Engineer: The target is a DUF4982 domain-containing protein from Bacteroidaceae: MKGDTAFFYSVLYRMLTLNGKSLGRKETGKDTYYAEFEVSYKPGKLEAIGYRNGKKVGTCKLETTGSVSKIQANPVWKEMSRDGKDINIIEIRLTDDKGRTVPEAENEIIVSVTGGAKLIGIDSPNLYYTGNFKTDRRKAQNGTLLVTVQSNGKNEKTVINLSSKGIKDTTISF

The starting minibinder is: MSAFNFESENPPTSLEEVAAQVELLMWMGEVVFRLYKNGAISDEQFAKFLRKLEKAAERLERIQEEIEEQ

Analyst: Every structure and outcome here comes from computational prediction, not from measurement.

Engineer: Do the binder edits L15M, V31K, F33Y and L35K, all in helix 1, help or hurt?

Analyst: They hurt predicted binding. Lys35 keeps the leucine's contacts with target Ile120 and Thr148 and adds a salt bridge to Asp123, while Lys31 hydrogen-bonds to the target backbone. But binder Trp27 loses target Ser124 and Thr144. Partly burying the lysines may cost more than their bonds repay.

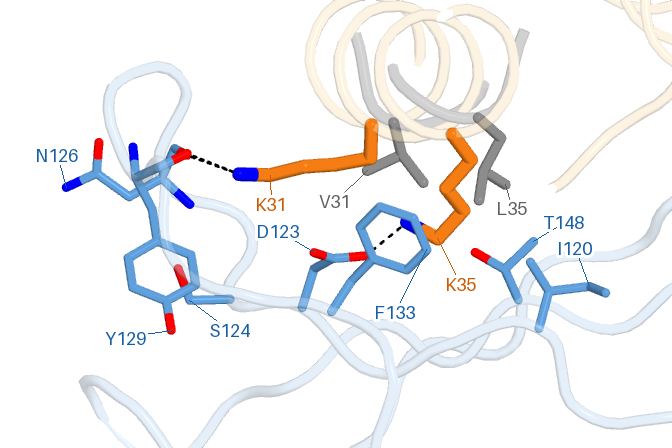
Edits L35K and V31K, with old side chains gray, new ones orange, and target residues including Ile120, Asp123 and Asn126 blue. Each close-up shows one of several predicted models, with close polar atoms joined by dashes; only those that persist from model to model count as bonds in the text.

Engineer: True or false: L35N, with E44K and L50I in helix 2, strengthens binding.

Analyst: False; predicted binding gets much weaker. The polar Asn35 only grazes target Ile120 and leaves Thr148, and reversing the charge at 44 removes a salt bridge to target Lys85. Ile50 still rests against target Phe7 and Phe8, so the other edits are likelier causes.

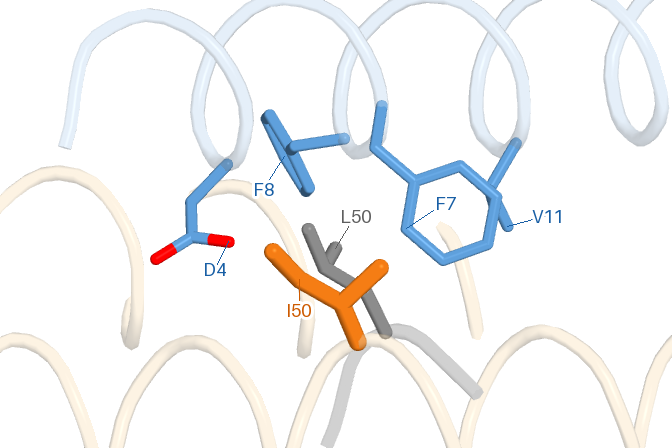
Edit L50I beside target Asp4, Phe7, Phe8 and Val11.

Engineer: Is the R34E, L50F mutant a stronger binder?

Analyst: No, it's predicted to be weaker. Arg34 in helix 1 pairs with target Asp123 and lies against Phe133; glutamate does neither, plausibly because the aspartate repels it. The bulkier Phe50 keeps target Phe8 but loses Phe7.

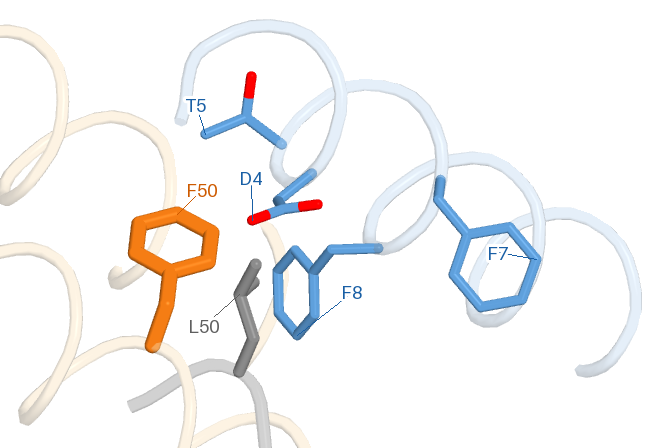
Edit L50F beside target Asp4, Thr5, Phe7 and Phe8.

Engineer: Would A3S in the N-terminal loop, with K48H and E54M in helix 2, make it bind any differently?

Analyst: No, essentially no differently in the prediction. The helix edits give up salt bridges to target Asp86 and Arg14, and Ser3 loosens contact with target Asn74. The pose shifts, and Met54 covers target Phe8 as well as Phe7, which may compensate.

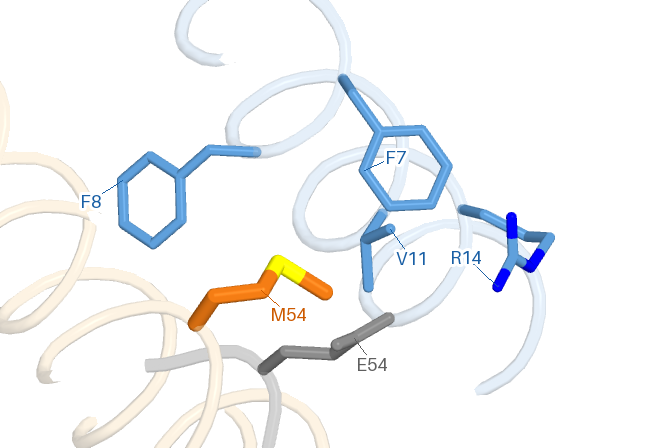
Edit E54M beside target Phe7, Phe8, Val11 and Arg14.

Engineer: Is R34I, with A57M and Q64E in helix 2, an improvement or a regression?

Analyst: A predicted regression. Ile34 cannot form the salt bridge to target Asp123, and Glu64 loses the glutamine's packing and its hydrogen bond to target Ser22. Met57 finds no lasting partner in the shifted pose. This again suggests that binder Arg34 matters, without isolating it.

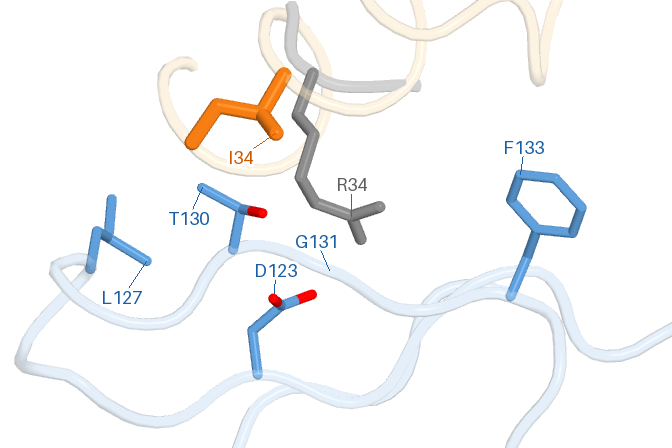
Edit R34I beside target Asp123, Thr130, Gly131 and Phe133.

Engineer: Does the F4I, L15E, F46N mutant show enhanced affinity?

Analyst: No, computed affinity is comparable, so the starting design remains our template. Binder Phe4 and Leu15 only skim the target, leaving little to lose. Asn46 in helix 2 drops the phenylalanine's contacts with target Asp4 and Phe8, which the shifted pose apparently tolerates.

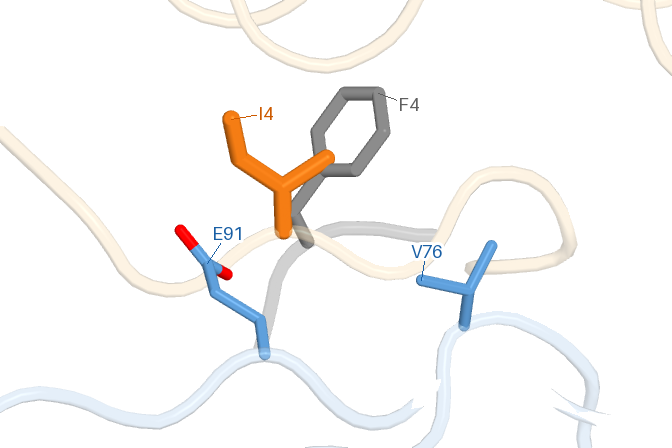
Edit F4I beside target Val76 and Glu91.

Engineer: Do F33E in helix 1 and I41T in the loop between the helices help or hurt?

Analyst: They help predicted binding, and this mutant becomes the template. Where Phe33 leans on target Phe8, Glu33 meets target Thr5 and hydrogen-bonds to Tyr9, whose hydroxyl suits a carboxylate. Thr41 stays peripheral. The pose also moves, bringing binder Leu15 against target Asn19 and Leu23, so the gain may be spread out.

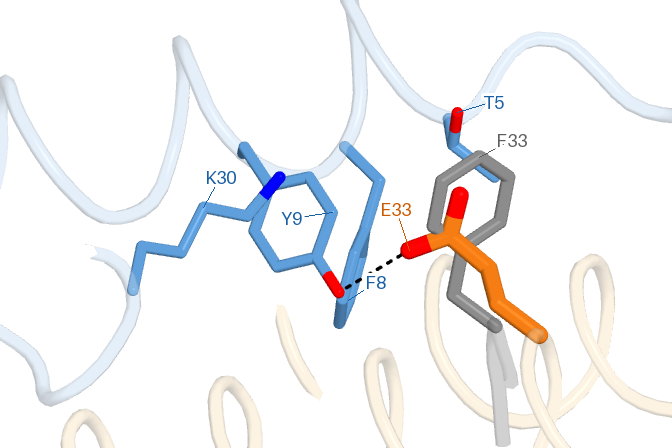
Edit F33E beside target Thr5, Phe8 and Tyr9.

Engineer: True or false: combining A3I, L25K and E54N strengthens binding.

Analyst: False; predicted binding is far weaker, and the binder cannot be placed reliably. In the template, Leu25 in helix 1 touches target Leu12, and Glu54 touches target Phe8. A lysine could be costly on that hydrophobic surface, but the new contacts are unknown.

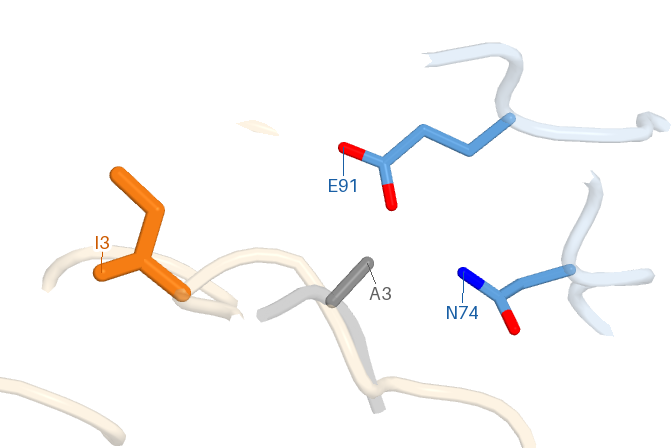
Edit A3I, laid onto the template's pose, beside target Asn74 and Glu91.

Engineer: Is the N5I, W27A, N38A, F49Q mutant a stronger binder?

Analyst: No, it's predicted to be much weaker. Trp27 in helix 1 spans target Ser124, Pro125 and Thr144 through Leu146, and hydrogen-bonds to the Ser124 backbone. Alanine reaches only Pro125. Emptying that site probably hurts, though Gln49 also loses target Trp77 and Ile89, and Ile5 loses a hydrogen bond to target Pro75.

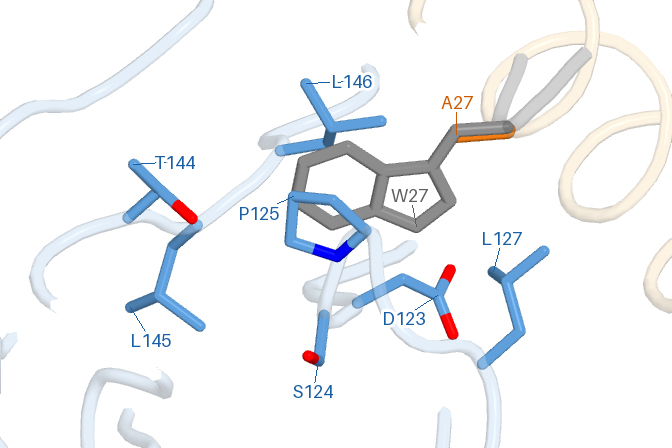
Edit W27A beside target Ser124, Pro125, Thr144, Leu145 and Leu146.

Engineer: Would E7D in the N-terminal loop, with W27F, bind any differently from the template?

Analyst: Yes, more weakly, as modelled. Phe27 retains some aromatic packing but misses target Thr144 and Leu145, and it lacks the indole NH for the Ser124 hydrogen bond. The shorter Asp7 also lets go of target Trp77 and Lys78.

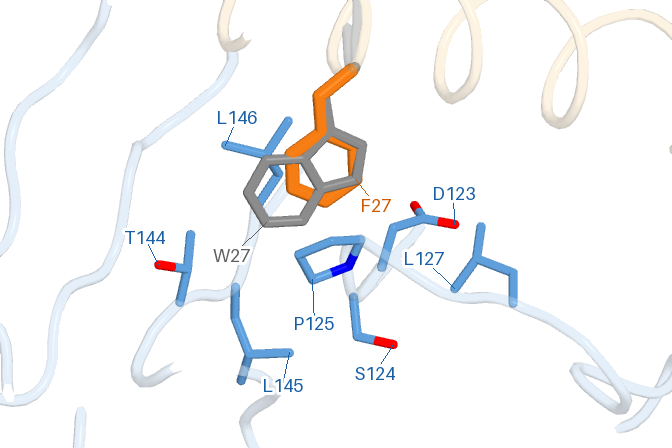
Edit W27F beside target Asp123, Ser124, Pro125 and Leu146.

Engineer: Is the M1Y, E30P, F49I, L50M mutant an improvement or a regression?

Analyst: A regression in predicted binding. Pro30 loses a backbone hydrogen bond to target Tyr9 and may distort helix 1, while Tyr1 loses one to target Arg93. In helix 2, Ile49 keeps only target Ile87, and Met50 gives up target Gly3 and Asp4.

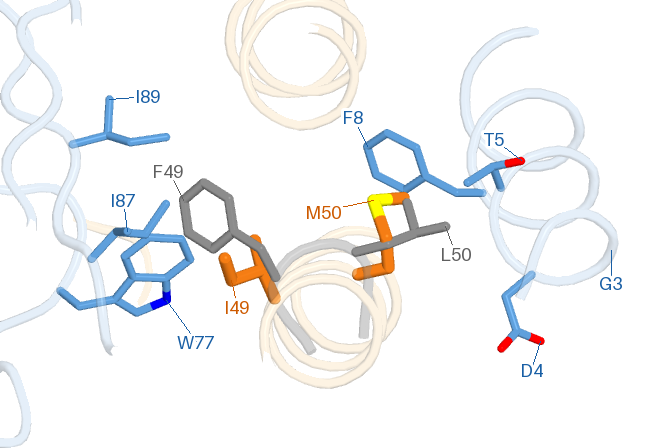
Edits L50M and F49I beside target Thr5, Phe8, Trp77 and Ile87.

Engineer: Does the M1G, F49E, E54I mutant show enhanced affinity over the template?

Analyst: Yes, predicted affinity is enhanced, and these edits join the template. Ile54 extends the glutamate's contact with target Phe8 to Asp4 and Phe7, and a hydrophobic side chain plausibly suits those rings. Contacts don't explain any benefit from the others: Gly1 loses target Arg93, and Glu49 sheds packing and sits near the like-charged target Asp86.

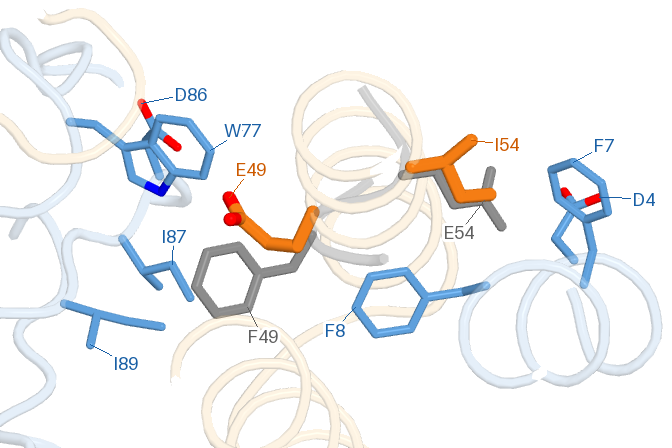
Edits F49E and E54I beside target Phe7, Phe8, Asp86 and Ile87.

Engineer: Do the loop edits A3G and E7D help or hurt?

Analyst: Neither, by the prediction, so the template stands. Position 3 only brushes the target either way. Asp7 again loses target Trp77 and Lys78, here with no net cost, which points to W27F as the likelier problem in the earlier pairing.

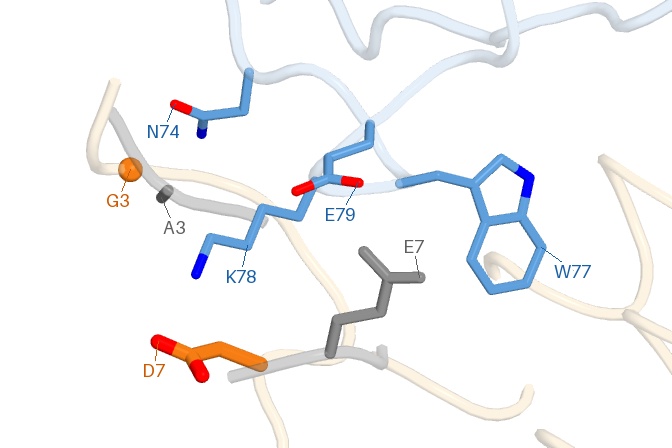
Edits E7D and A3G beside target Asn74, Trp77 and Lys78.

Engineer: True or false: N5P in the loop, with A19E, E23R and N38D in helix 1, strengthens binding.

Analyst: True, predicted binding improves, making this the template. Unlike the short alanine, Glu19 lies along target Leu16 and reaches Arg25 for a salt bridge. Pro5 trades a hydrogen bond to target Glu91 for contact with Val76, and binder Phe4 gains a backbone hydrogen bond with target Pro75, perhaps because proline steadies the loop. Arg23 and Asp38 make little or no contact.

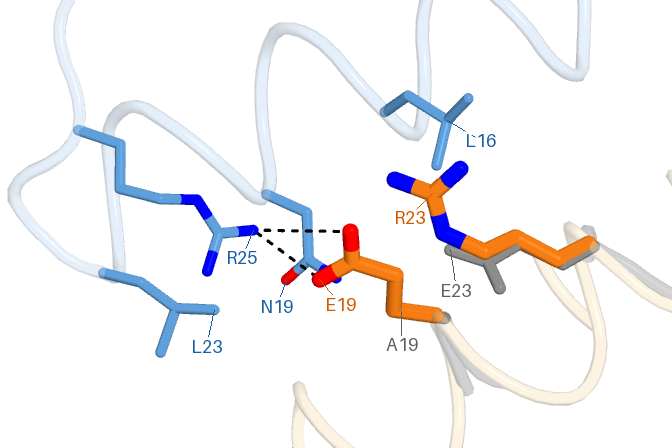
Edits A19E and E23R beside target Leu16, Asn19, Leu23 and Arg25.

Engineer: Is the E7D, V22I, D38N, E49K mutant a stronger binder?

Analyst: No, it's predicted to be far weaker, which the contacts explain poorly. Lys49 replaces an apparent repulsion with a salt bridge to target Asp86, Ile22 keeps the valine's target partners Leu12, Met15 and Leu16, and Asn38 stays clear. The extra bulk at 22 might crowd the interface, or the loop may suffer, since Asp7 disengages and binder Phe4 loses its backbone hydrogen bond.

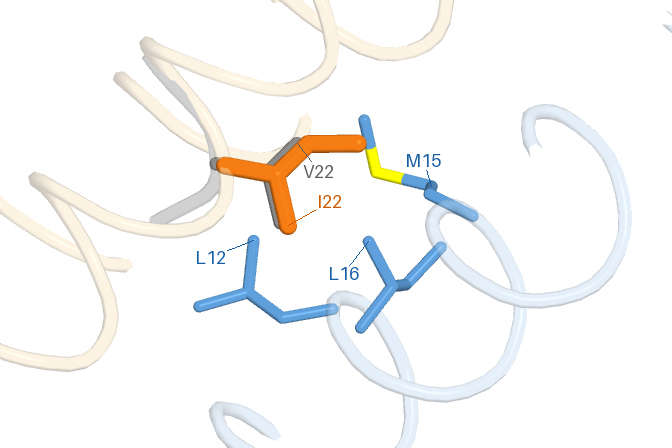
Edit V22I beside target Leu12, Met15 and Leu16.

Engineer: Which design is best overall?

Analyst: The template carrying M1G, N5P, A19E, E23R, F33E, N38D, I41T, F49E and E54I. It is predicted to bind far better than the start, with a confidently modelled interface. Its sequence is: GSAFPFESENPPTSLEEVEAQVRLLMWMGEVVERLYKDGATSDEQFAKELRKLIKAAERLERIQEEIEEQ

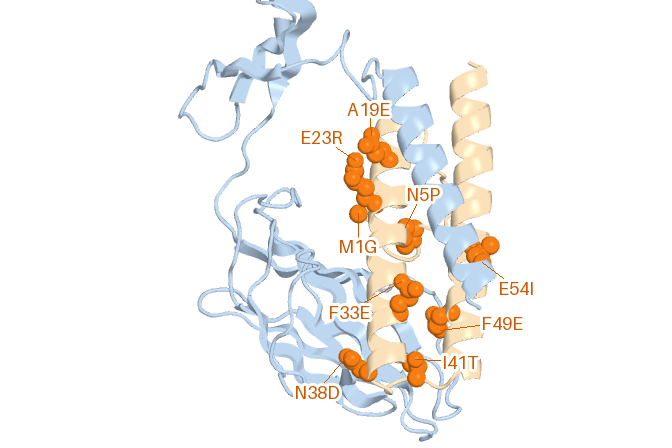
The whole final complex, with the target pale blue, the binder pale orange, and side chains that differ from the start as orange spheres.

Engineer: What does this target want from a binder?

Analyst: Edits always come in groups here, so single-position preferences are inferences. On helix 1, the predictions favor tryptophan at 27 against target Ser124, Pro125 and Leu146, arginine at 34 opposite target Asp123, and leucine at 35 on target Ile120 and Thr148. They also favor hydrophobic side chains at binder positions 22, 25, 50 and 54, covering the target's helical face from Phe7 to Leu16.

Around that core, they favor glutamates at 19 and 33 for target Arg25 and Tyr9, and a loop with proline at 5 running along target Pro75 to Lys78. They disfavor mutants that shrink binder Trp27, remove Arg34, make 25 or 35 polar, or put proline at 30. A new salt bridge alone is a poor guide: lysines at 35 and 49 each form one in mutants predicted to bind more weakly.